Engineer: The target is glycine cleavage system protein H from unclassified Thermoplasmata: MTIIEGYNFPEDLYYHKDHAWAKIESDGNIRAGINDFYLKSADEITYIDLPFEDDEVIQGETCARIQSSKWIGKFVSPISGVIIKANLDLELNSTILNKSPYDKGWIIIIKPSNLKQELKNLFKVDNLRPWLKKEIEKAEKNKK

The starting nanobody is: EVQLVESGGGLVQAGGSLRLSCVASGISVDENTLAWYRQPPGNERDWVATIVVDVLFYADSVKGRFTVSRDNAKNTLYLQMNSLEPEDTATYYCWDLQNDIWGQGTLVTVSS

Co-folded model of the target and the binder:
Amino acid sequence: MTIIEGYNFPEDLYYHKDHAWAKIESDGNIRAGINDFYLKSADEITYIDLPFEDDEVIQGETCARIQSSKWIGKFVSPISGVIIKANLDLELNSTILNKSPYDKGWIIIIKPSNLKQELKNLFKVDNLRPWLKKEIEKAEKNKK
Amino acid sequence: EVQLVESGGGLVQAGGSLRLSCVASGISVDENTLAWYRQPPGNERDWVATIVVDVLFYADSVKGRFTVSRDNAKNTLYLQMNSLEPEDTATYYCWDLQNDIWGQGTLVTVSS
């Protein structure tokens, strides 16, 4: 795992500017969740309103709402397609998101519809640092 | 109409090499997610490798011995198989995951 500005960003993932991550899986589907920075900023996640299987999602559009001890946030889909699975364990225990954001804390699995083009809109670890610095600056200003 | 046609199978001695081809029509090999599967005689199909855009995945049993590549101009996916073992004996299939289309398969027999 790779630590950037104090946050964990695995090298094998793609990152959306609204804090979703995407993992390309060996079956061609996309696993998605929320990155470490967002979850540490939110503190404990107390609730997530999961989307349904067969829902269509569009890259960058909200597909779930989340509630933390600090605020109400959103989960955007990092990739367009059709949801083939939602992680029902998060309904039973939403703090899995905090404890295991990149493993057990996955939110949806997507059958992608436009993957090659949409990957161009995502970051990898080698180019996300300028974006992450801006996000950290925003979060520090909001504390003041 | 999407079609996949495998070729390049045959009889080879253990330790040898073969290159399989999967010629696609109706899709582009650089746009679709494609996979190689194999079915040993009397057994279920086993996953061998997947290519998603430019990301490659291999089953543990073939890592370091098999390599997936493609030639976009020929619209062809390849499976280079090196250091073949008798356990690699199978019918090899190309699969388009997005359209759920399989090729007819090509038989590889590895003799000891």

Analyst: Every structure and outcome here comes from comparing computed models, and none is measured.

Engineer: Numbering each chain sequentially, is F57M in the binder's CDR2 harmful or helpful?

Analyst: Harmful, the predictions suggest. Met57 lies against target Ile24, Glu25 and Ser26, as Phe57 does, but a flexible chain may cover them less well than a flat ring. Elsewhere, binder Leu97 gains contact with target Gly28, while binder Asp30 loses its salt bridge to target Lys116. The starting design remains the parent.

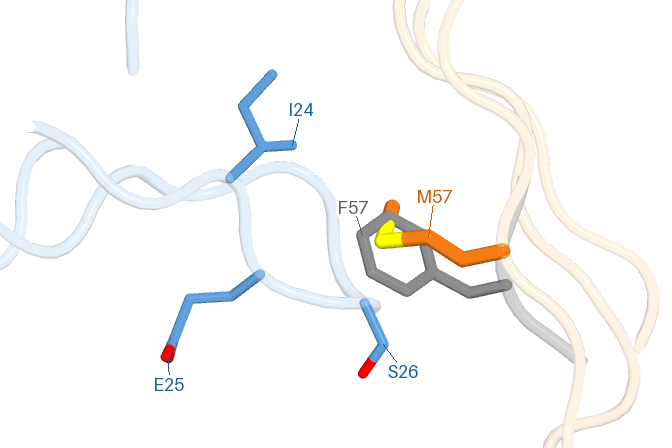
F57M beside target Ile24, Glu25 and Ser26, with the old side chain gray, the new one orange and target residues blue. The close-ups each come from a single predicted structure, whose polar contacts are dashed; the text counts only contacts that most of the models share.

Engineer: With V53W/F57R, both in CDR2, would the binder hold the target more firmly?

Analyst: No, far less firmly, as modelled. The parent's Val53 nestles against target Leu115, Lys116 and Leu119, but this candidate has no reliable placement. Either bulk at 53 or charge at 57 could be responsible.

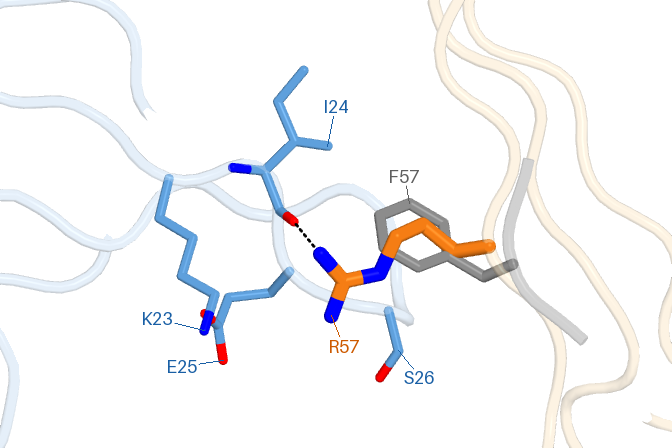
F57R with target Lys23, Ile24, Glu25 and Ser26.

Engineer: What would you expect T50S/W95E, in CDR2 and CDR3, to do to binding?

Analyst: Probably strengthen it, so this candidate becomes the parent. Binder Ser50 keeps threonine's hydrogen bond to the backbone of target Ser26 but gives up the packing there. Neither Trp95 nor Glu95 touches the target consistently. The contacts don't explain the gain, and neither substitution can be credited alone.

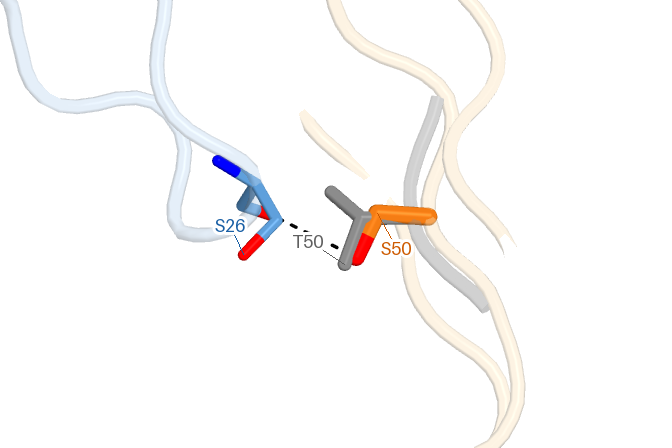
T50S with target Ser26.

Engineer: Does F57V/L97I, in CDR2 and CDR3, make the binder less effective?

Analyst: Yes, far less effective in the prediction. Binder Ile97 rests on target Asp27 as leucine does, but Val57 only grazes target Ile24. The binder's Asp30 loses target Lys116 and its Val53 loses target Leu119, although its Ser50 and Val55 gain packing on target Ser26 and Ile24, respectively.

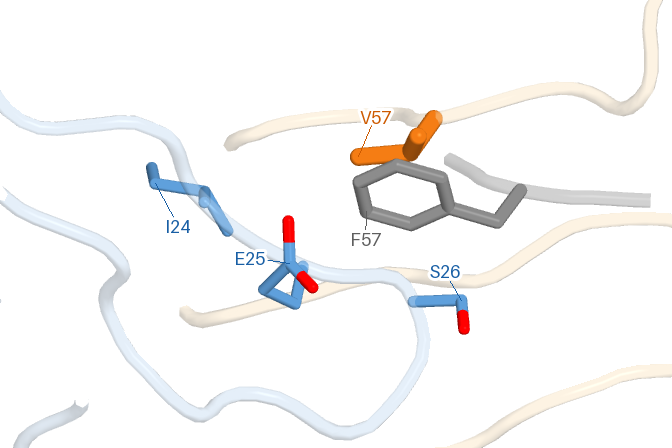
F57V with target Ile24, Glu25 and Ser26.

Engineer: Does F57V alone sacrifice binding strength?

Analyst: Yes, a great deal of predicted strength. The same contacts come and go with binder Leu97 unchanged, so F57V is enough to do the damage. Valine seems too short to cover the target from Ile24 to Ser26, and the extra packing by neighbours does not compensate.

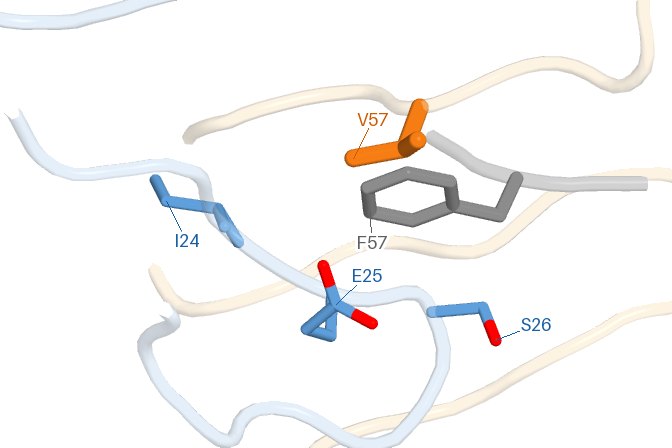
F57V beside target Ile24, Glu25 and Ser26.

Engineer: Is F57D harmful or helpful?

Analyst: Very harmful, according to the model. No dependable bound arrangement emerges. Aspartate removes the ring and would put a negative charge near the target's hydrophobic Ile24 and acidic Glu25, plausibly a poor match for both.

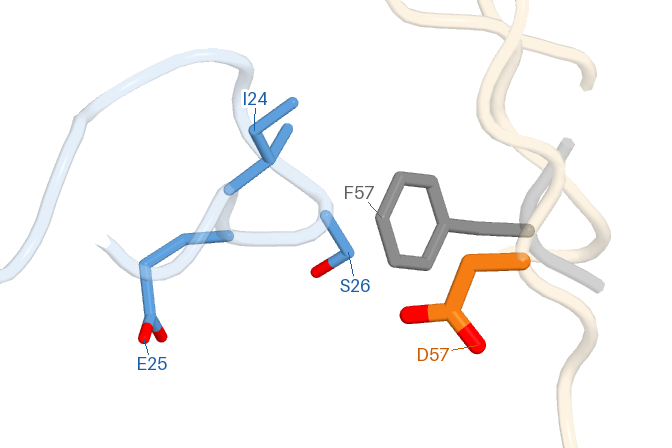
F57D with target Ile24, Glu25 and Ser26.

Engineer: Would T33I/L97Q, in CDR1 and CDR3, give a firmer hold?

Analyst: No, a weaker one is predicted. Binder Ile33 keeps threonine's contact with target Gly28. Gln97, however, trades leucine's packing on target Asp27 for glancing contact with Ser26, Asp27 and Gly28. That looser fit may be the cost, though the substitutions aren't separated.

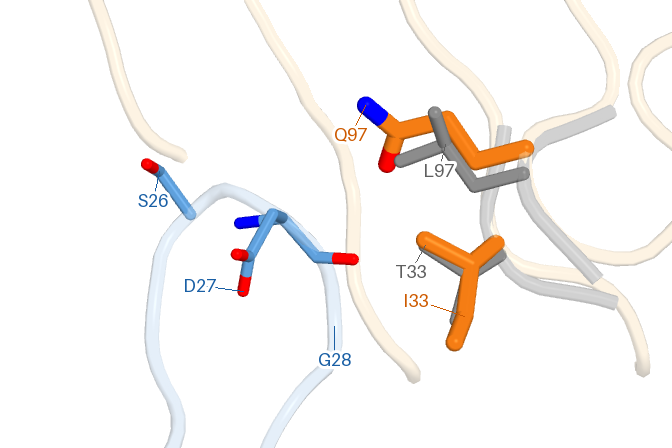
T33I/L97Q with target Ser26, Asp27 and Gly28.

Engineer: What do you expect from D30N/F57Y, in CDR1 and CDR2?

Analyst: Much weaker predicted binding. Binder Asn30 replaces the salt bridge to target Lys116 with hydrogen bonds. Tyr57 adds a hydrogen bond to target Ile24's backbone but stops packing against Glu25. Binder Asp100 gains a salt bridge to target Lys111, while binder Arg70 approaches the likewise positive target Lys116. Poorer charge pairing around that lysine may contribute.

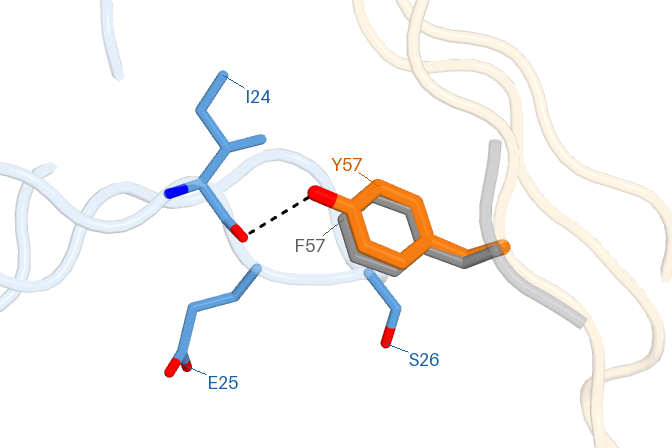
F57Y with target Ile24, Glu25 and Ser26.

Engineer: Does V55N/F57Y, within CDR2, render the binder less effective?

Analyst: Yes, far less, as computed. Binder Val55 brushes target Tyr14 and Ile24, and Asn55 brushes only Ile24. Tyr57 keeps the ring's packing and again bonds to target Ile24's backbone, so the contacts hardly explain the drop. Both tyrosine candidates fare badly, which casts suspicion on the hydroxyl without isolating it.

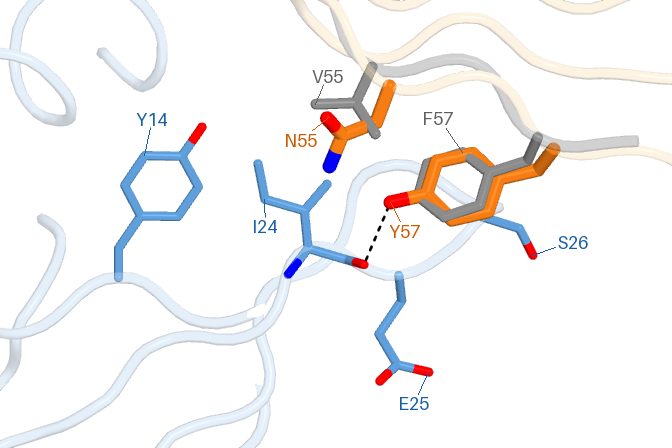
V55N/F57Y with target Tyr14, Ile24, Glu25 and Ser26.

Engineer: Does T33L/V53W cost binding strength?

Analyst: Yes, the predicted loss is large. Binder Leu33 still meets target Gly28, while Trp53 keeps target Lys116 and Leu119 but loses Leu115. Tryptophan may be too bulky to sit against this helix as valine does, though Leu33 could share the blame.

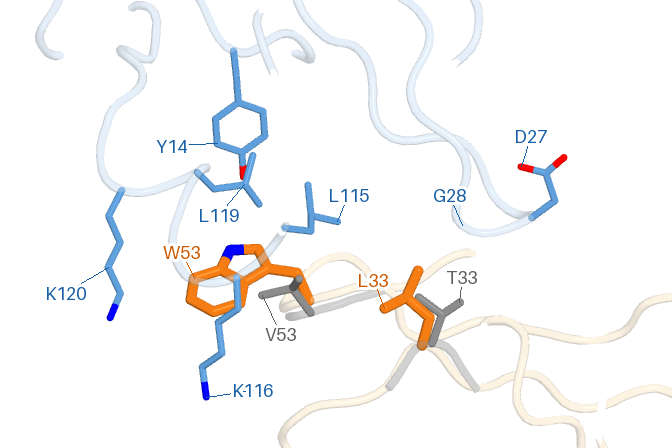
T33L/V53W with target Tyr14, Asp27, Gly28, Leu115, Lys116, Leu119 and Lys120.

Engineer: Does T33R/S50F help or harm?

Analyst: It is predicted to harm greatly. The parent's small Thr33 and Ser50 meet target Gly28 and Ser26, whereas this candidate cannot be placed with confidence. Phenylalanine lacks serine's hydrogen-bonding hydroxyl, and either large side chain might crowd that turn of the target.

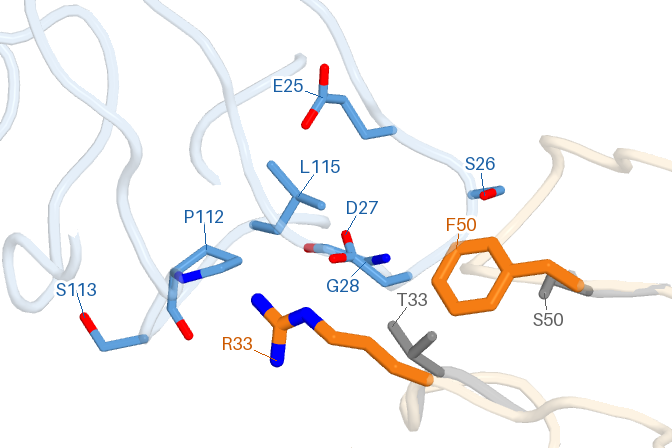
T33R/S50F laid onto the parent's pose, with target Glu25, Ser26, Asp27, Gly28, Pro112, Ser113 and Leu115.

Engineer: Would the binder hold on more firmly with D30N/F57V?

Analyst: No, far less firmly in the model. Binder Asn30 loses the salt bridge and scarcely reaches target Lys116, while Val57 just skims target Ile24. Binder Val55 settles against that isoleucine, but Val53 loses target Leu119. F57V is already very damaging alone, so the share due to D30N is unclear.

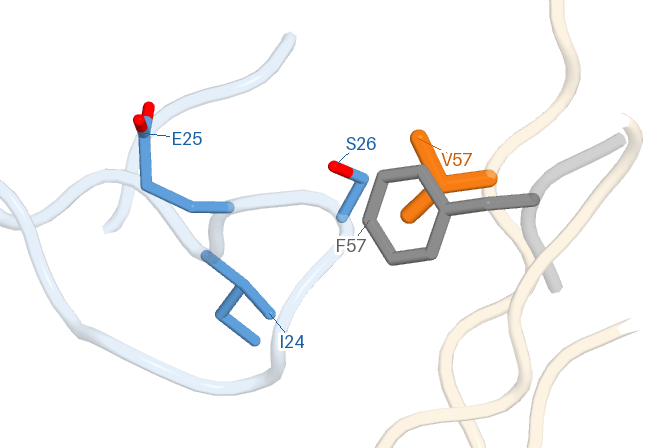
F57V alongside target Ile24, Glu25 and Ser26.

Engineer: What should N32H/L97Y, in CDR1 and CDR3, do to binding, if anything?

Analyst: It is expected to strengthen it, and this candidate becomes the parent. Where binder Leu97 leans on target Asp27, Tyr97 lies against target Gly28, Asn29 and Lys111, with a hydrogen bond to Asn29 and a backbone hydrogen bond to Lys111. Binder position 32 makes no lasting contact before or after. Tyrosine's broad ring and polar bonding are the likelier explanation, but it isn't tried alone.

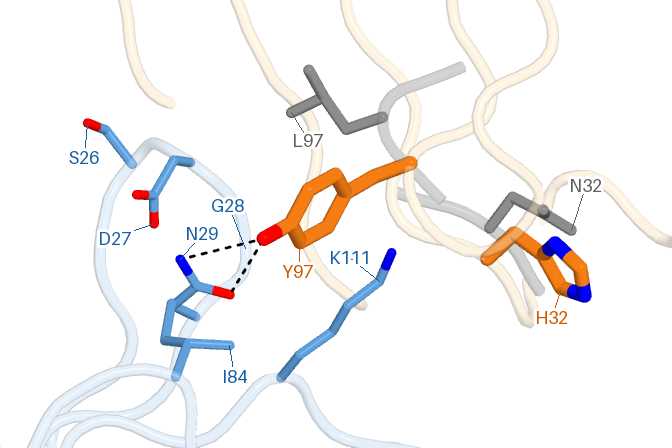
N32H/L97Y with target Ser26, Asp27, Gly28, Asn29, Ile84 and Lys111.

Engineer: Does S50P leave the binder less effective?

Analyst: Yes, far less, by prediction. The model finds no convincing way to dock it. Proline has no hydroxyl to bond with the backbone of target Ser26, and its rigid ring may also distort the start of CDR2.

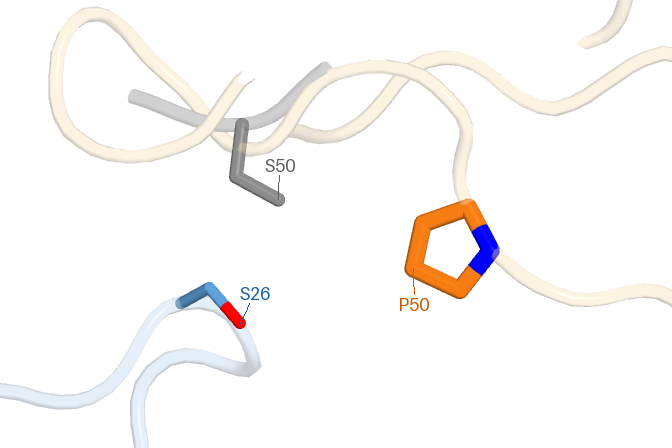
S50P laid onto the parent's pose, with target Ser26.

Engineer: Does E31G in CDR1 sacrifice binding strength?

Analyst: No, predicted strength improves, and the substitution is carried forward. Binder Glu31 forms a salt bridge with target Lys116 in the starting design, but in the parent it only grazes that lysine, as does Gly31. The contacts don't account for the gain; perhaps glycine lets the loop settle more comfortably.

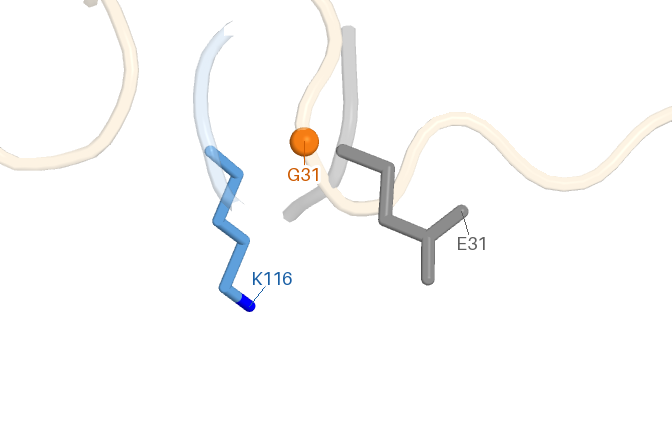
E31G with target Lys116.

Engineer: Is V53L harmful or helpful?

Analyst: Harmful, the model indicates. Binder Leu53 meets target Leu115, Lys116 and Leu119 just as valine does, so no lost contact explains it. Together with the tryptophan candidates, it suggests that this helix prefers a compact partner.

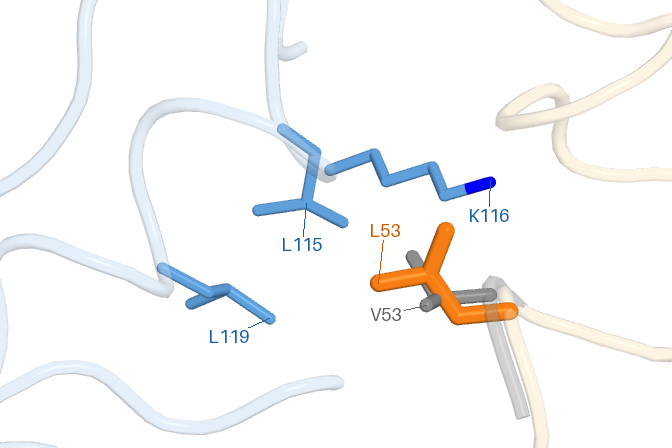
V53L with target Leu115, Lys116 and Leu119.

Engineer: Which candidate is best overall?

Analyst: The one carrying E31G/N32H/T50S/W95E/L97Y, predicted to bind far better than the start, with a confidently modelled interface: EVQLVESGGGLVQAGGSLRLSCVASGISVDGHTLAWYRQPPGNERDWVASIVVDVLFYADSVKGRFTVSRDNAKNTLYLQMNSLEPEDTATYYCEDYQNDIWGQGTLVTVSS

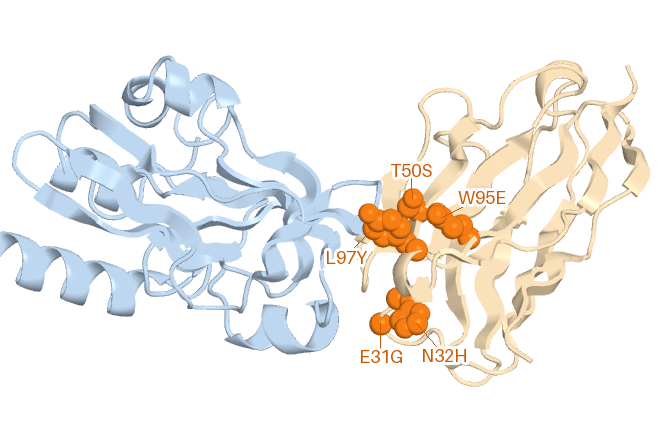
The whole final complex, with the target pale blue, the binder pale orange and side chains that differ from the start as orange spheres.

Engineer: What does this target want from a binder?

Analyst: The predictions favor close coverage of the target from Ile24 to Asn29. On the binder, that means phenylalanine at 57 and a small hydroxyl side chain at 50 to bond with target Ser26's backbone, supported by Thr33, Trp47 and Val52. Tyrosine at 97, introduced alongside His32, extends the interface to target Asn29 and Lys111.

They also favor compact, hydrophobic binder Val53 against the target helix. Binder Asp30 and Asp100 pair with target Lys116 and Lys111, respectively, while glycine does better than a further acid at 31.

They disfavor replacing binder Phe57 with aliphatic or charged residues, enlarging Val53, or putting proline at 50. Tyrosine at 57, phenylalanine at 50, asparagine at 30 and larger residues at 33 also fare poorly, but only as parts of paired substitutions, so those cautions are less certain.